# A nanobody against a helical face of ribonuclease P protein

A protein surface that mixes charged and nonpolar groups asks two things of a binder: to cover the exposed hydrocarbon, and to avoid burying polar groups without partners. The site studied here, on the ribonuclease P protein component from Bacteria candidate phyla, posed this problem with helices bearing glutamates and lysines beside alanine and isoleucine. All structures and binding effects described here were computed, not measured.

Target sequence: MLKKVNRLTSKFEFNITRKYGIKHVGSFVTVYSLKPTNYIGSVKVGVVVSNRVYPKAAKRNYFKRVLRENIRNAIKEIDENKVKNLWIVVQARQEIIGRTYEEISADIIKILQKIFIAN

Starting nanobody: DVQLVESGGGLVNPGGSLRLSCAASGRPISSLGTGWFRQAPGKEREFVVAIYGSGATIDAVSLEGRFTISRDNAKNTVYLQINSLRPEDTAVYYCASAPAVSLAALLRPRRYDYWGQGTLVTVSS

Here is the predicted structure of the unmutated complex.
């Protein structure tokens, strides 16, 4: 789904992005964006679907795949220079349950437009 | 194999509303992503709003929700409703379509295979 270079992988990266990043609240997701001091490189993205959103791991993995696919498509379509030097965490909200792939996509793409245009 | 014809442009007063139509032939619009773009004099073509084959929509954040897309599958027609018109909305408006692609791809004009001729909207200053 996401290329390795575009993945947040450590608990540290997730934690500081959520703590210090700019919070954007959508209908079905919350998105944190951070321009880390001294980070030069491709955008890195992580996704969070907690067991409080859905207790079964298989369904959480489905939502994670949906979120990653949407982020991959957005990165592909937006100007490479506008997506550099960012860490992004996309966190599912409870309201994501029962939403279609396309409804979730529209919510994410709207927020990502804001983040990438401002960057 | 797809032809698109826009209509409904014209001169309108600021604060007014206008509905543009995009009549499609060749393929059902339910099998296509359809988007609206606009081009003001001296500017690049700008994404306005799009509708995916499933009915999901996405709009340009900068346009503040004043632009709404809808469709009528029976008439094979896609509509653009423009509300609270401002002089800066003056542009040639184009509809465009493409086979099933990601919703993010619909933001980009080069991802569209078929284009209408455009319809001029003028908002008096």
């Amino acid at each position: 789904m996401l290329k390795k270079v575009n993945r947040l992988t450590s608990k540290f990266e997730f934690n500081i992005t959520r703590k210090y990043g700019i919070k954007h609240v959508g209908s079905f997701v919350t998105v944190y964006s951070l321009k880390p001091t001294n980070y030069i490189g491709s955008v890195k993205v992580g996704v969070v679907v907690s067991n409080r959103v859905y207790p079964k791991a298989a369904k959480r993995n489905y939502f994670k795949r949906v979120l990653r696919e949407n982020i991959r498509n957005a990165i592909k379509e937006i100007d490479e220079n506008k997506v550099k030097n960012l860490w992004i965490v996309v966190q599912a909200r409870q309201e994501i349950i029962g939403r279609t792939y396309e409804e979730i996509s529209a919510d994410i793409i709207k927020i990502l437009q804001k983040i990438f245009i401002a960057n | 194999d797809v032809q698109l014809v826009e209509s409904g442009g014209g001169l309108v007063n600021p604060g007014g509303s206008l509905r543009l139509s995009c009549a499609a032939s060749g393929r059902p619009i339910s099998s296509l992503g359809t988007g609206w773009f606009r081009q003001a004099p001296g500017k690049e073509r700008e994404f306005v709003v799009a509708i995916y084959g499933s009915g999901a929509t996405i709009d340009a954040v900068s346009l503040e929700g004043r632009f709404t897309i809808s469709r009528d599958n029976a008439k094979n027609t896609v509509y653009l409703q423009i509300n609270s018109l401002r002089p800066e909305d003056t542009a040639v408006y184009y509809c465009a379509s493409a086979p099933a692609v990601s919703l993010a791809a619909l933001l980009r004009p080069r991802r569209y295979d078929y284009w209408g001729q455009g319809t001029l909207v003028t908002v008096s200053s």

Residues are numbered sequentially along each chain, not by an antibody scheme. Each design was made from, and compared with, the best so far, called the template. Mutations always refer to the nanobody.

## Ala56Thr/Ala98Ser

Ala56 in CDR2 rested against target Glu102, while Ala98 in CDR3 had no steady target contact. The pair came out ahead in the prediction and became the template. Thr56 kept the packing and added a hydrogen bond to Glu102, while Ser98 stayed out of contact. Threonine offered the likelier explanation, although neither mutation was tested alone.

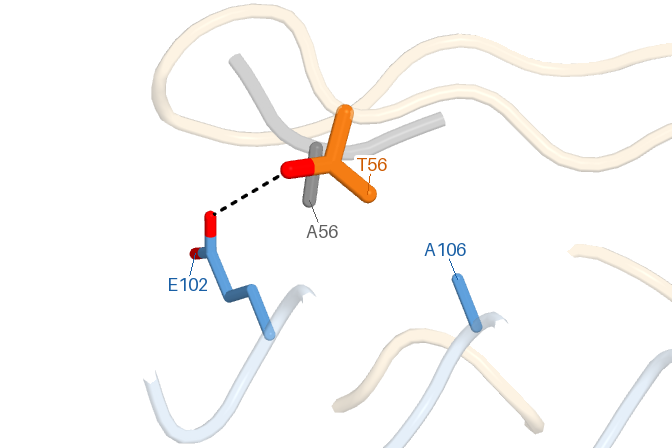
Ala56Thr near target Glu102 and Ala106, with the old side chain gray, the new one orange and target residues blue. Throughout, dashed lines are the polar contacts of just the one model drawn; the text follows the consensus of the predictions, so the two can differ.

## Ile58Arg/Asp59Gly

In CDR2, Ile58 packed against target Ala106, and the backbone of Asp59 hydrogen-bonded to target Gln113. Predicted affinity fell sharply, and the template stood. No reliable binding arrangement emerged. Arginine may have suited the nonpolar patch poorly, or glycine may have loosened the backbone.

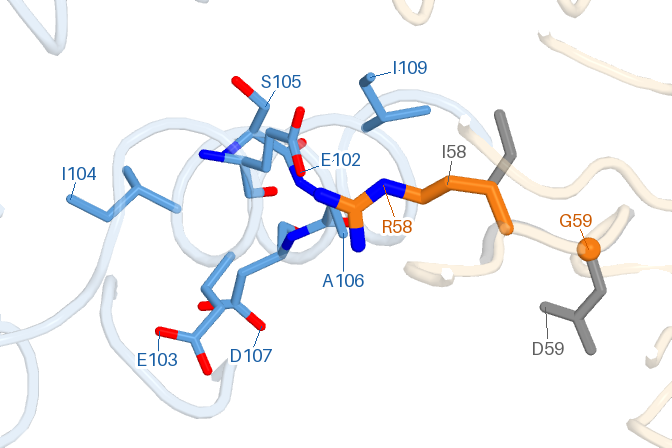
Ile58Arg/Asp59Gly laid onto the template's pose, near target Glu102, Ala106 and Ile109.

## Gly33Ser

Gly33 in CDR1 made no lasting contact with the target. Predicted binding was essentially unchanged, and glycine was retained. Serine also stayed clear of the target, which probably explained the indifference.

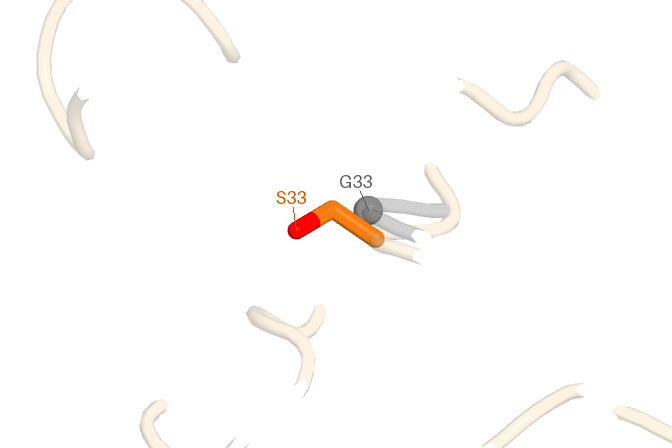
Gly33Ser, with no target residue close enough to be drawn.

## Ser54Tyr/Leu103Asp

Ser54 in CDR2 hydrogen-bonded to target Glu102, and Leu103 in CDR3 covered target Ser105, Ala106 and Ile109. The modelled interface deteriorated greatly, and both mutations were dropped. Tyr54 only grazed Glu102. Asp103 hydrogen-bonded to target Tyr101 and Ser105 but left Ala106 and Ile109. The new bonds apparently could not repay the combined loss of nonpolar packing and the serine's bond.

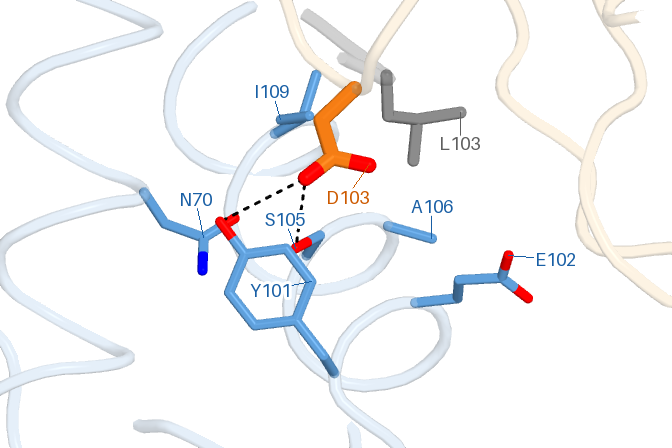
Leu103Asp among target Tyr101, Ser105, Ala106 and Ile109.

## Ser31Thr/Ile58Val

Ser31 in CDR1 had no steady target contact, whereas Ile58 lay against target Ala106. This design was predicted to bind better and became the template. Thr31 remained out of contact, and Val58 packed on target Ile109. The shorter branched side chain may have fitted the helix more comfortably, though its effect was not isolated. The gain came despite the loss of Thr56's hydrogen bond to target Glu102.

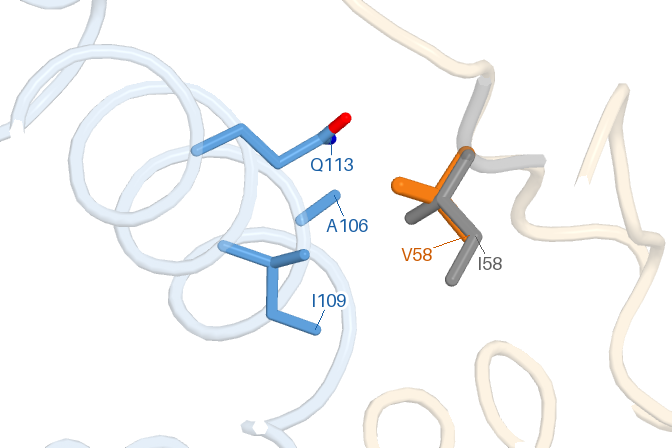
Ile58Val beside target Ala106, Ile109 and Gln113.

## Thr56Phe

Thr56 still packed against target Glu102. With phenylalanine the design came out far behind in the prediction, so threonine stayed. The ring reached target Glu102 and Glu103, but nanobody Leu103 lost contact with target Ser105. Its bulk probably disturbed the neighboring fit.

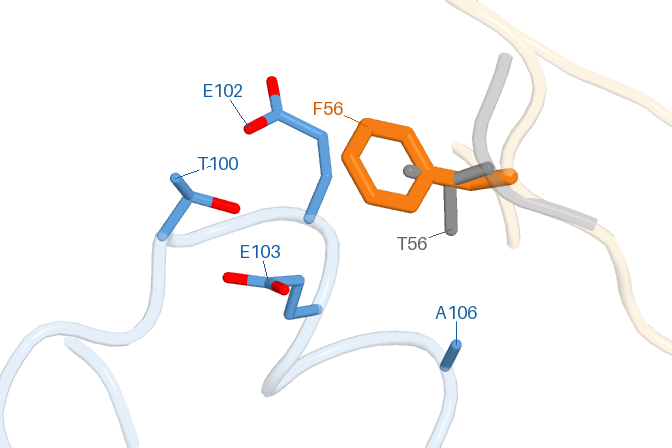
Thr56Phe near target Glu102, Glu103 and Ala106.

## Arg111Tyr

Arg111 in CDR3 formed a salt bridge with target Glu77. The mutation was predicted to destabilize the complex and was not kept. Tyrosine scarcely reached Glu77, and nearby contacts rearranged, with nanobody Ser102 hydrogen-bonding to that glutamate. A neutral bond was presumably a poor substitute for the charge pair.

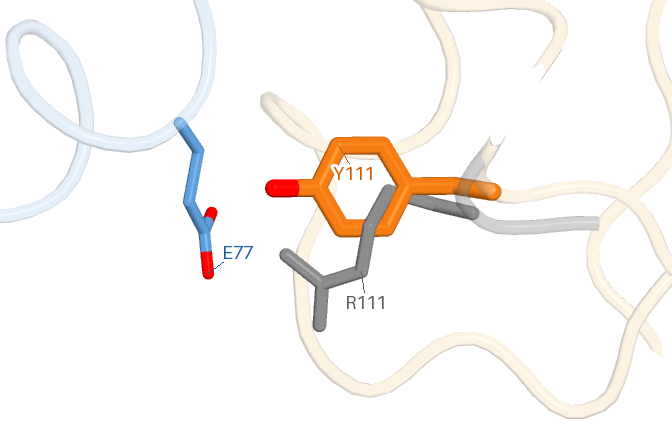
Arg111Tyr beside target Glu77.

## Ala104Glu

Ala104 in CDR3 nestled against target Ala74, Glu77 and Ile109. Predicted affinity dropped steeply, leaving the template unchanged. Glu104 kept those contacts, reached target Asn73 and hydrogen-bonded to target Ser105, but nanobody Leu103 lost its packing on Ser105 and Ile109. The carboxylate probably paid for being crowded into a partly nonpolar space beside another acid.

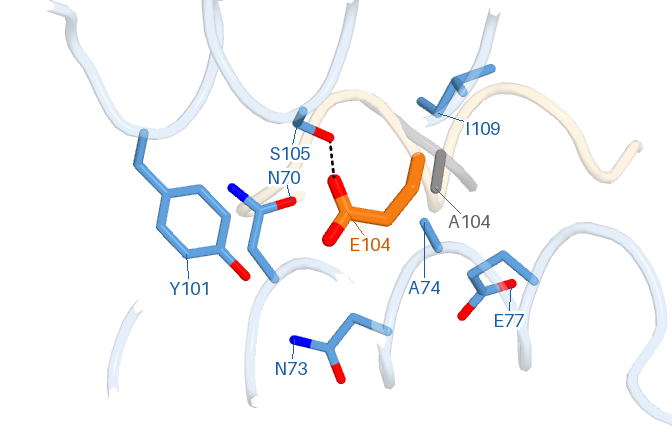
Ala104Glu among target Asn73, Ala74, Glu77, Ser105 and Ile109.

## Tyr52Leu/Leu107Glu

Tyr52 in CDR2 leaned on target Glu102, and Leu107 in CDR3 on target Ile78 and Ile109. The pair was predicted to bind far worse and was discarded. The complex could not be modelled with confidence. Placing a charge against isoleucines was a plausible cause, but Leu52 could also have contributed.

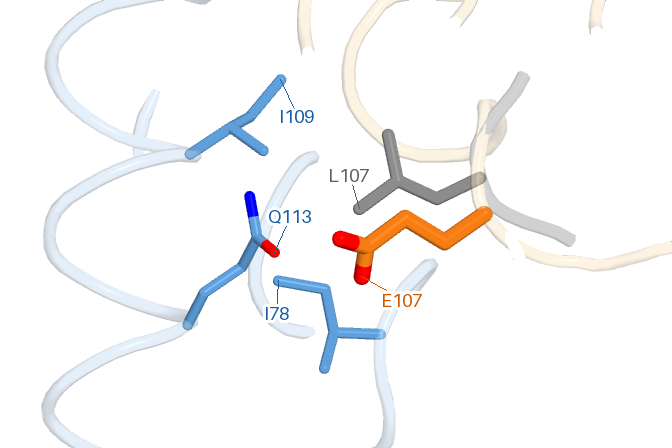
Leu107Glu laid onto the template's pose, near target Ile78, Ile109 and Gln113.

## Ser102Asn

Ser102 in CDR3 only brushed target Glu77. The prediction came out about level, and serine remained. Asparagine made similarly marginal contact with target Asn73 and Glu77, suggesting that either small polar residue could serve here.

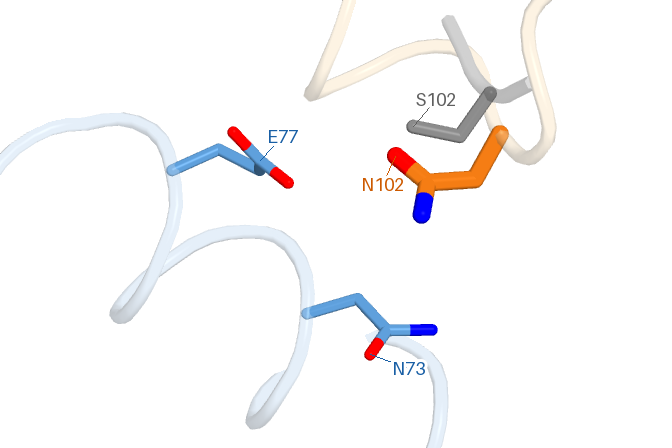
Ser102Asn near target Asn73 and Glu77.

## Thr56Val

Thr56 lay against target Glu102 without a hydrogen bond. Predicted affinity rose with valine, and this design became the template. Val56 packed on both Glu102 and Glu103 of the target. Valine has threonine's shape with a methyl in place of the hydroxyl, so it probably covered the glutamates' hydrocarbon stems better without phenylalanine's bulk.

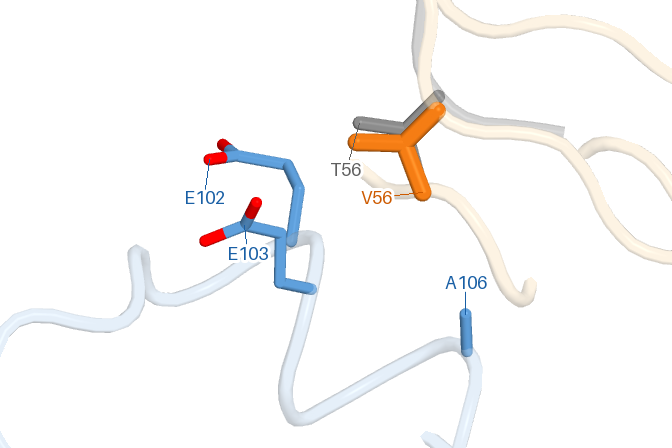
Thr56Val against target Glu102, Glu103 and Ala106.

## Val56Ala/Thr57Ser

Val56 contacted target Glu102 and Glu103, while its CDR2 neighbor Thr57 grazed target Ala106. The modelled interface deteriorated markedly, and the template was kept. Ala56 reached only Glu102, Ser57 still grazed Ala106, and nanobody Leu107 lost target Ile78. Trimming both branched residues likely loosened the fit, which a new salt bridge from nanobody Arg108 to target Glu77 did not offset.

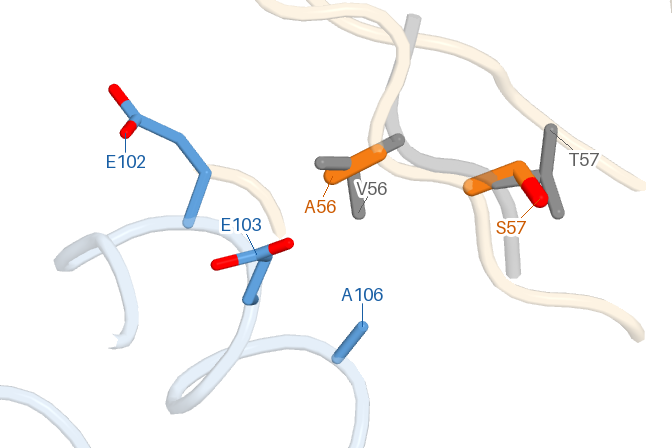
Val56Ala/Thr57Ser near target Glu102, Glu103 and Ala106.

## Leu103Gly/Ala105Tyr

In CDR3, Leu103 packed on target Ser105, Ala106 and Ile109, while Ala105 made slight contact with target Glu77. The design fell far behind in the prediction and was set aside. The nanobody shifted, with Gly103 making little contact and Tyr105 hydrogen-bonding to target Asn70 and Ser105 and packing on Asn73, Ala74, Glu77 and Ile109. Nanobody Ala104 lost Ala74 and Glu77, so the ring's contacts seemed to come at the expense of the existing fit.

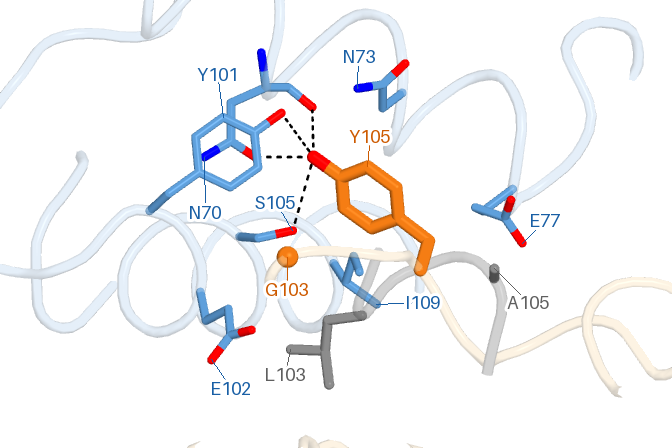
Leu103Gly/Ala105Tyr among target Asn70, Asn73, Glu77, Ser105 and Ile109.

## Tyr52Ser

Tyr52 packed against target Glu102. Serine was predicted to stabilize the complex and was carried into the template. Ser52 hydrogen-bonded to Glu102, as did nanobody Ser54, and nanobody Leu107 gained contact with target Gln113. Removing the ring probably let the short hydroxyl side chains close around the carboxylate.

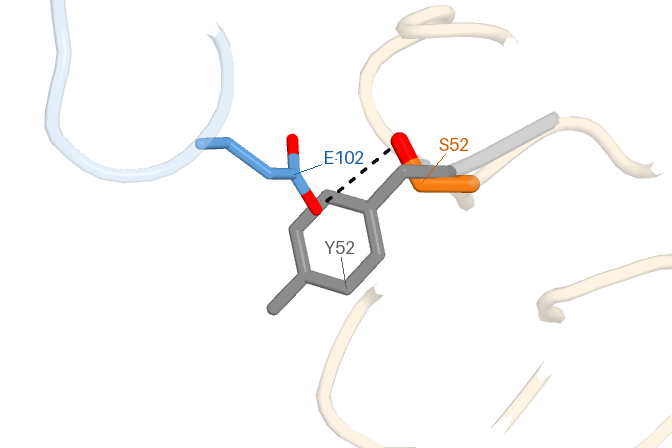
Tyr52Ser beside target Glu102.

## Ser52Tyr/Leu103Asn

Ser52 hydrogen-bonded to target Glu102, and Leu103 spanned target Glu102, Ser105, Ala106 and Ile109. Binding was predicted to be much worse, and neither mutation was adopted. Tyr52 traded the hydrogen bond for packing, undoing the preceding gain. Asn103 turned toward target Asn73 and Tyr101, hydrogen-bonding to the latter, and leaving the nonpolar patch probably added to the loss.

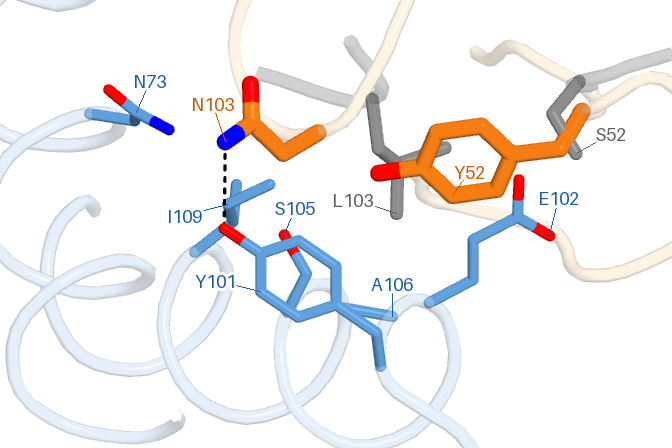
Ser52Tyr/Leu103Asn near target Asn73, Tyr101, Glu102, Ala106 and Ile109.

## The resulting nanobody

The best design carried Ser31Thr/Tyr52Ser/Ala56Val/Ile58Val/Ala98Ser. It had a confidently modelled interface and was predicted to bind far better than the starting nanobody.

Final sequence: DVQLVESGGGLVNPGGSLRLSCAASGRPISTLGTGWFRQAPGKEREFVVAISGSGVTVDAVSLEGRFTISRDNAKNTVYLQINSLRPEDTAVYYCASSPAVSLAALLRPRRYDYWGQGTLVTVSS

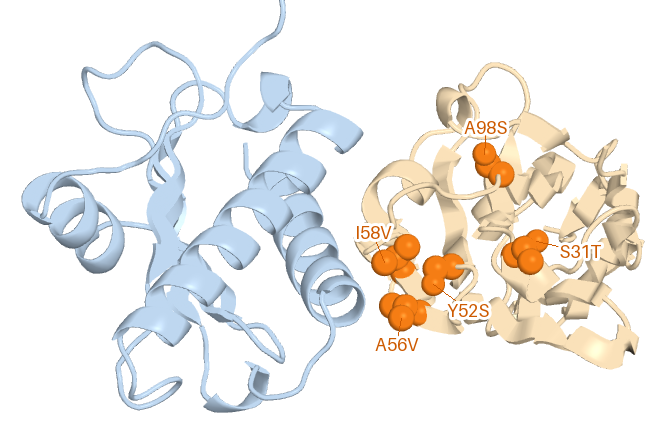
The final complex, with the target pale blue, the nanobody pale orange and side chains that differ from the start as orange spheres.

## What the target asked of a binder

Around target Glu102, the predictions favored small hydroxyl donors at nanobody positions 52 and 54, with compact, branched valine at 56. Target Ala106, Ile109 and Ile78 were best covered by aliphatic side chains: Val58, Leu103, the small Ala104 and Leu107. Nanobody Arg111 supplied the favored positive charge opposite target Glu77, while Arg108 bonded to the target's backbone and the backbones of nanobody Asp59 and Val61 bonded to target Gln113.

The predictions disfavored aromatic bulk at nanobody positions 52 and 56 and glutamate at 104. Every design that replaced Leu103 or put a charge at 58 or 107 also fared badly, although each carried a second mutation. Extra hydrogen bonds did not rescue designs that gave up the nonpolar core.